Q: The target is a Streptomyces antitermination regulator: MHSSRPQARFVKLSAAADRVSTTLEQAERSGLRRVLTSQAMIHMAEGALIVLGPMPTEDARRALADTARALNAHVHVVAEHVLNLVQGAAVPDSVFDELHRVLTRYRRDVPNDRSG

The starting antibody Fv is: VH: QVQLVQSGAEVKKPGASVKVSCKAFGYTFTSHRIHWVRQAPGQGLEWVGWIDPDAGYTNYAQKFQGRVTMTRDTSISTAYMELSRLRSDDTAVYYCARHRSRRLALDIWGQGTMVTVSS VL: DIQMTQSPSSVSASVGDRVTIACRASESISDALNWYQQRPGKAPQLLIYAASNLQSGVPSRFSGSGSGTDFTLTINSLQPEDFATYYCQQDFNFPTTFGGGTKLEIK

Folding the sequences together gives this model.
Amino acid sequence: MHSSRPQARFVKLSAAADRVSTTLEQAERSGLRRVLTSQAMIHMAEGALIVLGPMPTEDARRALADTARALNAHVHVVAEHVLNLVQGAAVPDSVFDELHRVLTRYRRDVPNDRSG
Amino acid sequence: QVQLVQSGAEVKKPGASVKVSCKAFGYTFTSHRIHWVRQAPGQGLEWVGWIDPDAGYTNYAQKFQGRVTMTRDTSISTAYMELSRLRSDDTAVYYCARHRSRRLALDIWGQGTMVTVSS
Amino acid sequence: DIQMTQSPSSVSASVGDRVTIACRASESISDALNWYQQRPGKAPQLLIYAASNLQSGVPSRFSGSGSGTDFTLTINSLQPEDFATYYCQQDFNFPTTFGGGTKLEIK
Repeated sequence: MHSSRPQARFVKLSAAADRVSTTLEQAERSGLRRVLTSQAMIHMAEGALIVLGPMPTEDARRALADTARALNAHVHVVAEHVLNLVQGAAVPDSVFDELHRVLTRYRRDVPNDRSG
Repeated sequence: QVQLVQSGAEVKKPGASVKVSCKAFGYTFTSHRIHWVRQAPGQGLEWVGWIDPDAGYTNYAQKFQGRVTMTRDTSISTAYMELSRLRSDDTAVYYCARHRSRRLALDIWGQGTMVTVSS
Repeated sequence: DIQMTQSPSSVSASVGDRVTIACRASESISDALNWYQQRPGKAPQLLIYAASNLQSGVPSRFSGSGSGTDFTLTINSLQPEDFATYYCQQDFNFPTTFGGGTKLEIK
């Protein structure tokens, strides 16, 4: 798992004197990138919940927040779990179960789907 | 044999703390949440909270928020519930119970631990 | 929070009788309703989960039904070991809540 190489290198075009300026720009961009990445993860997790419910966008947002509250965790932590789950990665049992309850609670069309 | 075995009865004074243990046997401890449910003498069941032994996530009933702490030691498959600032109305049998995976029900219960709070 | 109301609070019955116990939720909980049996001096035991599914090892004389707000536990052909207190529990929404219990006594 070589974590940083492709994403940390996206812009290098010139030489040594630019390294000081580039380092400061990279630090600023890293801060902004972290904010955008967290928001993007939250939005992608909302999108996953819209599909998995199915449920409307506003319900997906509330469902993500409800799951975070149930786990006593920040929303972006729950978003990472949701994205891990839909990609087939392992998640803690409490995360899986709370997502299942949330999907059931926000479903709009099948009253007896909980049997499975 | 799947079972949960709890620590023995406790007698405490008001203002003290109690820590009850719950040791799991016969299943993968980290695969199931542990709930704590109490029952005052002659009364019904009252949910206290749960812990996920894998991730350490906890959730406490609002009535106990700020007074209860749930922890675990995965190396000995044991969950703990600590209740602080005890008062006489905390006198109850405290049960640990295993969360049934995917069905959100409590399928295995410990034998219970009597906690008595008296002057 | 979702309130669970059980009725009756107690019932007297004879061996062989058919007994029904009701549980009502303060709002719809779909089928997220579990039933427990507690014999005197013992821990509760799961009988039924998801309104109507028997837990492994539970005799077929026990059955559960209902959806939404109204649920019932039925015991057909009551046996001596069935004299106990019965609790419903909703697990639809946080926090999970129990009914007040129904004590089943020998007539």

A: All structures and binding effects here are computed, and would take experiments to confirm.

Q: With each chain numbered sequentially, light Asn93 hydrogen-bonds to target Arg105, and light Phe94 grazes target Arg101. Can light N93D with F94Y be regarded as beneficial?

A: Yes, it is predicted to be highly beneficial, and this variant becomes the parent. Asp93 forms a salt bridge with target Arg105. Tyr94 rests against target Ala70, Glu98 and Arg101 and hydrogen-bonds to Glu98. The added charge and hydroxyl probably outweigh the loss of some heavy-chain contact with target Ser94, though their contributions cannot be separated.

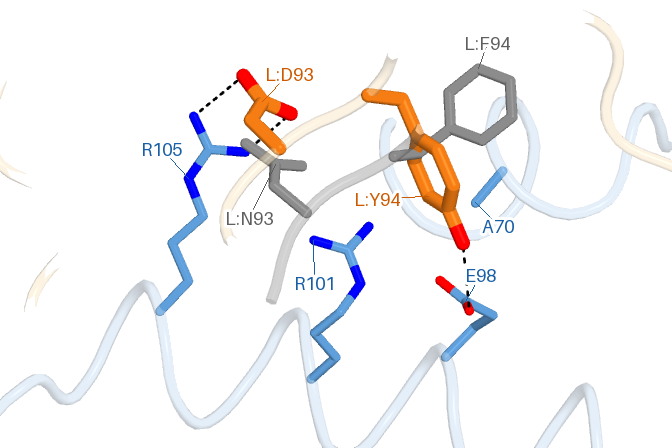
Light F94Y and N93D by target Ala70, Glu98, Arg101 and Arg105, with old side chains gray, new ones orange and target residues blue. Throughout, dashed lines are the polar contacts of just the one model drawn; some don't hold up in repeat predictions, and the text doesn't count them.

Q: Heavy Thr58 skims target Ala70, Leu71 and Asn72. Light Phe92 lies against target Arg105, and its backbone hydrogen-bonds to Arg101. Would heavy T58F with light F92R make binding worse or better?

A: Better, by prediction, and both replacements join the parent. Phe58 packs against target Asn72, while the Arg92 backbone bonds to both target Arg101 and Arg105. These gains may offset placing another positive charge near Arg105.

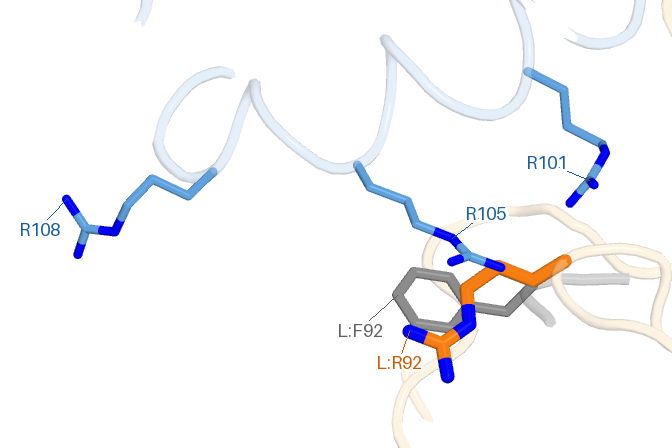
Light F92R with target Arg101, Arg105 and Arg108.

Q: Heavy Asp52 hydrogen-bonds to target Ser94, and heavy Asn59 to the backbone of target Ala70. Does the heavy D52T, N59D variant bind less or more avidly than the parent?

A: Far less avidly, as modelled, so the parent stays. No reliable pose emerges. Threonine may fail to reach Ser94, and aspartate lacks asparagine's hydrogen-bond donor.

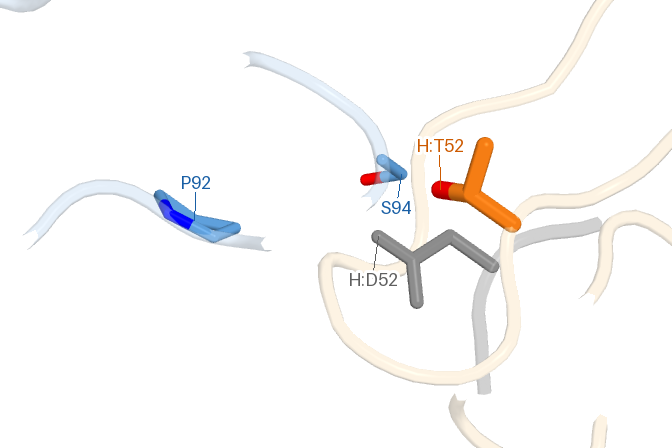
Heavy D52T with target Pro92 and Ser94.

Q: Light Arg92 bonds to target Arg101 and Arg105, and light Tyr94 to target Glu98. Is the light R92L, Y94F variant predicted to be the better binder?

A: No, predicted worse. Leu92 keeps only the backbone bond to Arg101, Phe94 hardly reaches that residue, and heavy Trp50 loses contact with Glu98. The tyrosine hydroxyl plausibly holds its ring in place, although either replacement could contribute.

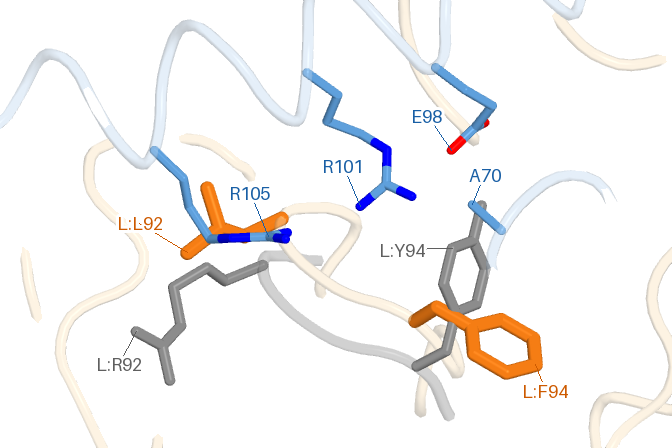
Light Y94F and R92L with target Ala70, Glu98, Arg101 and Arg105.

Q: Light Asp93 pairs with target Arg105, while light Tyr94 sits against target Ala70, Glu98 and Arg101. Is light D93R with Y94D beneficial for engaging the target?

A: No, it is predicted to be severely detrimental. The binder cannot be placed with confidence, but repulsion is a reasonable guess: in the parent's arrangement, arginine would face Arg105 and aspartate would face Glu98.

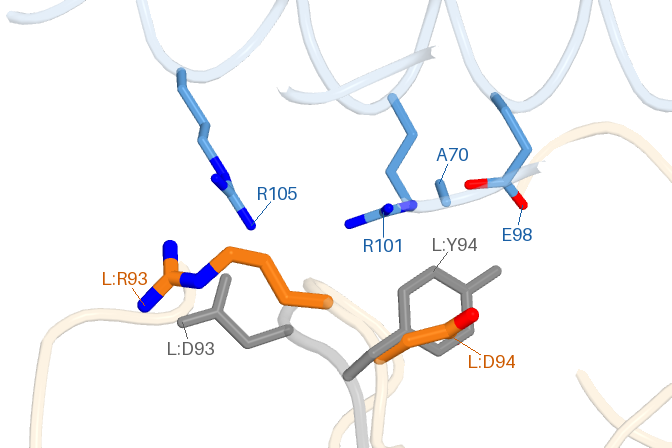
Light Y94D and D93R, laid onto the parent's pose, with target Ala70, Glu98, Arg101 and Arg105.

Q: Heavy Asp52 bonds to target Ser94, and heavy Phe58 leans on target Asn72. Would heavy D52L with F58L worsen or improve binding?

A: Computed binding is far worse, with no dependable pose to inspect. Leucine's side chain cannot hydrogen-bond to Ser94, and it may cover Asn72 less well than a flat ring does.

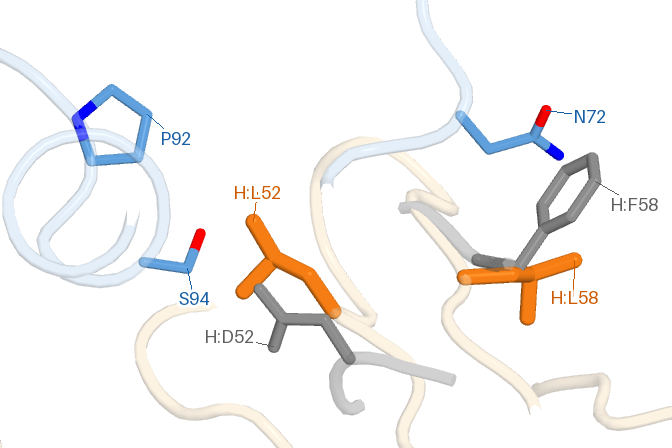
Heavy F58L and D52L with target Asn72, Pro92 and Ser94.

Q: Heavy Trp50 contacts target Leu71 and Glu98. Heavy Tyr57 nestles against target Leu71, Ala73 and Val95 and hydrogen-bonds to His81. Does heavy W50M with Y57V bind less or more avidly?

A: Much less avidly, the prediction says. The new contacts are uncertain, but removing both large rings probably leaves the target's hydrophobic patch around Leu71 poorly covered.

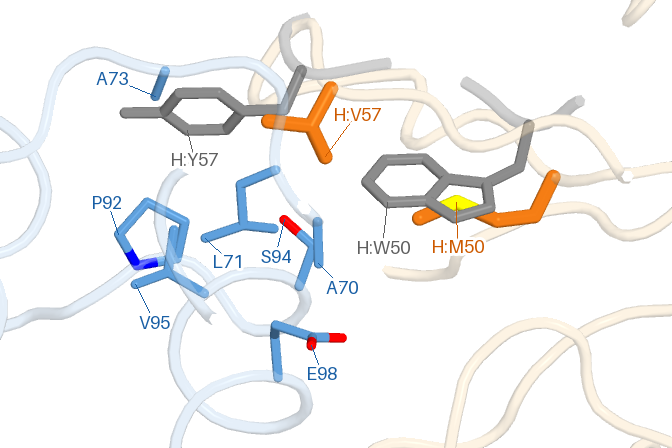
Heavy Y57V and W50M with target Leu71, Ala73, Val95, Glu98 and neighbours.

Q: Heavy Arg33 lies against target Ser94 and forms a salt bridge with Glu98, which heavy Leu104 just brushes. Is the heavy R33W, L104K variant predicted to bind better?

A: No, predicted far worse. Trp33 touches target Ser94, Asp97 and Glu98 without the salt bridge, and Lys104 only skims target Asp97 and Arg101. Bulk seems a poor substitute for a well-placed positive charge on this acidic stretch, though the lysine may carry its own cost.

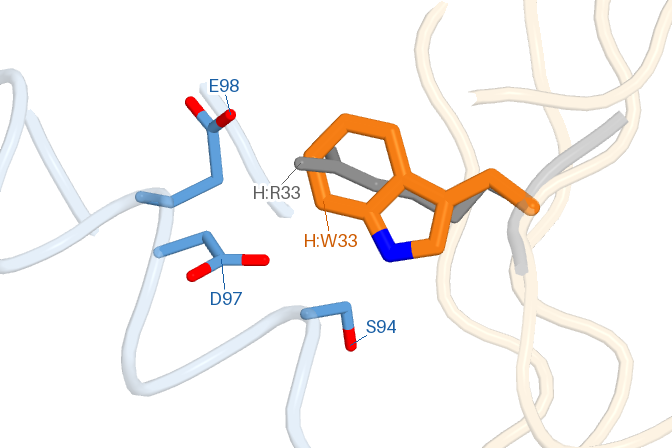
Heavy R33W with target Ser94, Asp97 and Glu98.

Q: In the parent, light Arg92 bonds to target Arg101 and Arg105, and light Tyr94 to target Glu98. Can light R92I with Y94R be considered beneficial?

A: No, this step is predicted to be detrimental. Ile92 loses the bond to Arg105. Arg94 forms a salt bridge with Glu98 but sits near the positive Arg101. That repulsion and the lost ring packing may outweigh the bridge and new heavy-chain contacts with target Arg69, Ala70 and Ser94.

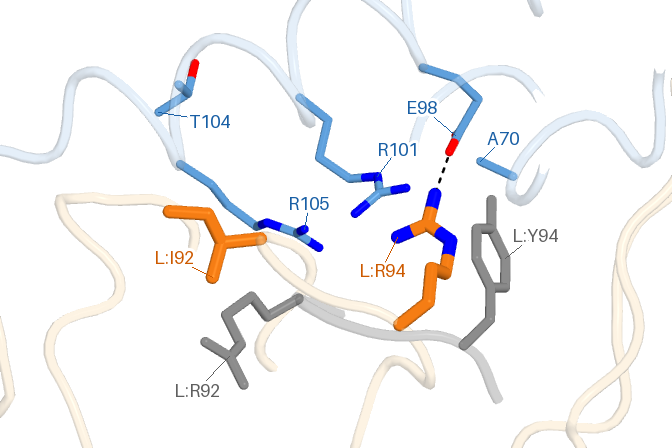
Light Y94R and R92I with target Ala70, Glu98, Arg101 and Arg105.

Q: Heavy Trp50 spans target Leu71 and Glu98, and light Arg92 has its backbone bonds to target Arg101 and Arg105. Would heavy W50F with light R92N make a worse or better binder?

A: A much worse one, as computed. The binder shifts on the target, Phe50 merely grazes target Ala70 and Leu71, and Asn92 bonds only to Arg101. Heavy Asn59 and Leu104 gain packing against target Ala70 and Arg101, respectively, but the smaller ring apparently cannot fill tryptophan's place.

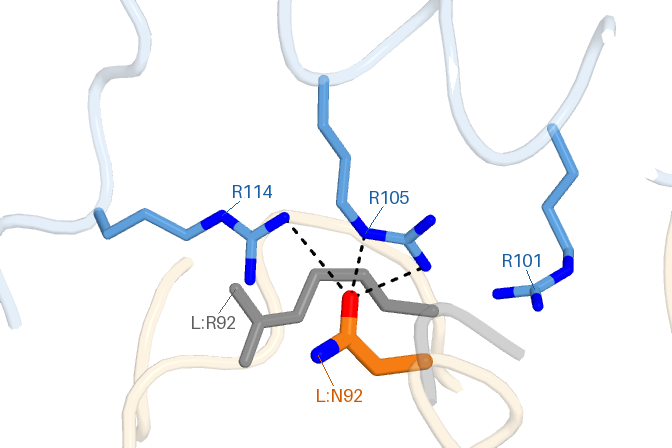
Light R92N with target Arg101, Arg105 and Arg114.

Q: Light Asn53 hydrogen-bonds to target Arg114, as light Tyr94 does to target Glu98. Does light N53Y with Y94H bind less or more avidly than the parent?

A: Less avidly, by prediction. Tyr53 rests on Arg114 and His94 on target Ala70, with both hydrogen bonds gone. Heavy Trp50 trades target Glu98 for Ser94, and heavy Asn59 gains a bond to the target Arg69 backbone. The looser hold on Glu98 is a plausible cause.

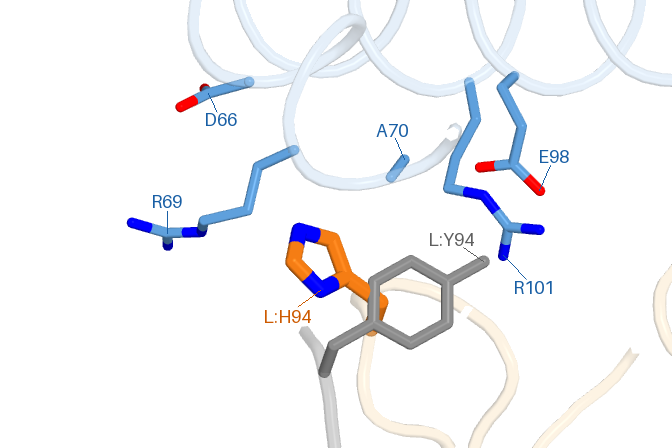
Light Y94H with target Arg69, Ala70, Glu98 and Arg101.

Q: Heavy Phe58 covers target Asn72, while heavy Arg102 lightly touches target Ser4, Phe96, Asp97 and His100. Is heavy F58T with R102S predicted to be the better binder?

A: No, predicted worse. Thr58 makes only glancing contact with target Ala70, Leu71 and Asn72, as Ser102 does with Asp97. Both side chains are smaller, so lost coverage may explain it.

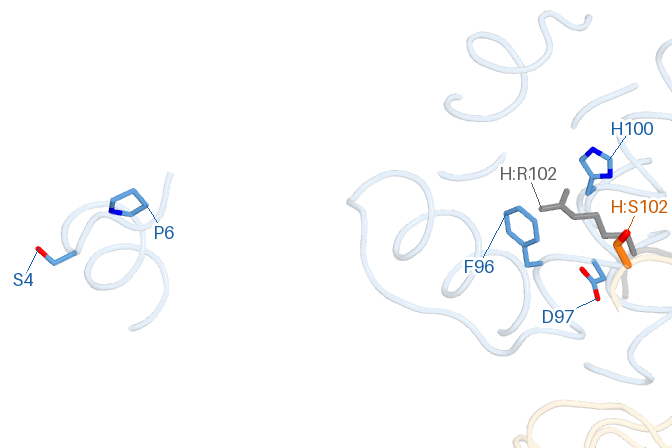
Heavy R102S with target Ser4, Phe96, Asp97 and His100.

Q: Heavy Asn59 bonds to the target Ala70 backbone, and heavy Arg102 sits loosely by target Phe96 and Asp97. Is heavy N59D with R102F beneficial?

A: No, it is predicted to be strongly detrimental, and gives no trustworthy pose. N59D also appeared in an earlier step that fared badly, suggesting that a negative charge is unwelcome there, but neither step isolates it.

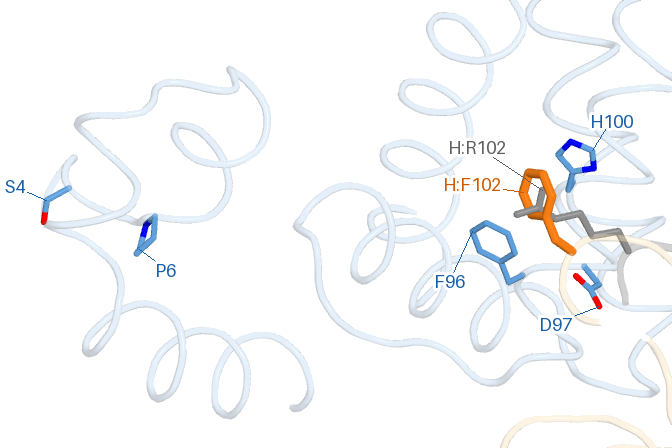
Heavy R102F with target Ser4, Phe96, Asp97 and His100.

Q: Heavy Tyr57 covers the target's Leu71 patch and bonds to His81, while heavy Asn59 holds the target Ala70 backbone. Would heavy Y57N with N59Q make binding worse or better?

A: Far worse, as modelled, and the binder's placement is unresolved. Asparagine is probably too small and polar for that patch, and glutamine may be too long for the backbone bond.

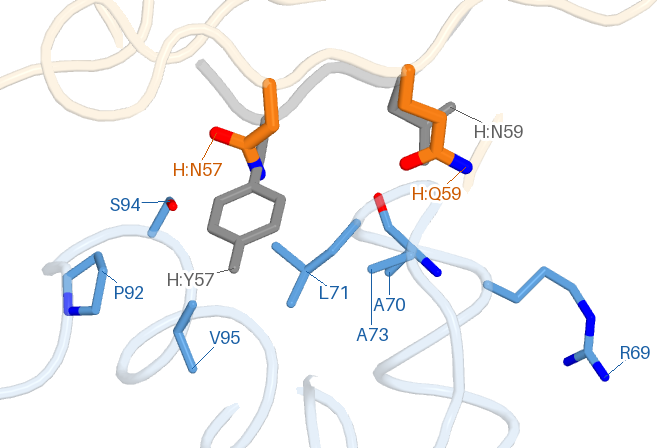
Heavy Y57N and N59Q, laid onto the parent's pose, with target Ala70, Leu71, Ala73 and Val95.

Q: Heavy Tyr57 contacts target Leu71, Ala73, His81 and Val95, whereas light Asp31 scarcely meets target Asn112. Does heavy Y57I with light D31F bind less or more avidly?

A: It is expected to bind far less avidly. Ile57 retains only Leu71, which heavy Trp50 now loses. Phe31 packs against target Arg114, and new hydrogen bonds form elsewhere to target Ser94, Asp113 and Arg114. These apparently cannot make up for tyrosine's broad ring and hydroxyl.

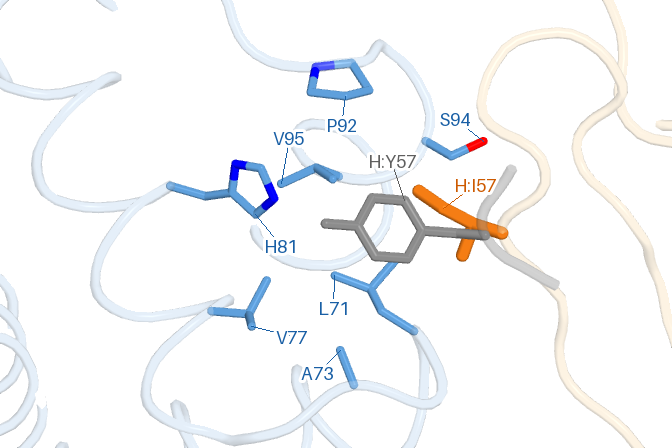
Heavy Y57I with target Leu71, Ala73, His81 and Val95.

Q: Which design ranks best overall?

A: The parent carrying heavy T58F and light F92R, N93D and F94Y. It is predicted to bind far better than the start, with moderate confidence in its interface. Its sequence is: VH: QVQLVQSGAEVKKPGASVKVSCKAFGYTFTSHRIHWVRQAPGQGLEWVGWIDPDAGYFNYAQKFQGRVTMTRDTSISTAYMELSRLRSDDTAVYYCARHRSRRLALDIWGQGTMVTVSS VL: DIQMTQSPSSVSASVGDRVTIACRASESISDALNWYQQRPGKAPQLLIYAASNLQSGVPSRFSGSGSGTDFTLTINSLQPEDFATYYCQQDRDYPTTFGGGTKLEIK

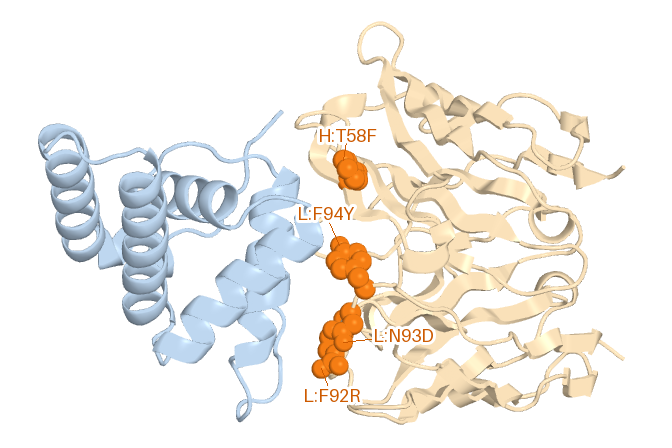
The whole final complex, with the target pale blue, the binder pale orange and side chains that differ from the start as orange spheres.

Q: What does this target want from a binder?

A: The predictions favor large aromatics around target Leu71: tryptophan at heavy 50, tyrosine at heavy 57, which also reaches target His81, and phenylalanine at heavy 58 over target Asn72. Nearby, they favor heavy Asn59 bonding to the target Ala70 backbone.

Along the target helix from Ser94 to Arg105, they favor matched polar partners: heavy Asp52 for Ser94, heavy Arg33 and light Tyr94 for Glu98, and light Asp93 for Arg105, with light Arg92 adding backbone bonds.

Because replacements came in pairs, each preference is an inference. Taken together, the predictions favor avoiding smaller side chains at those aromatic positions, the loss of those hydrogen-bonding groups, and like charges in place of the partners of target Glu98 and Arg105.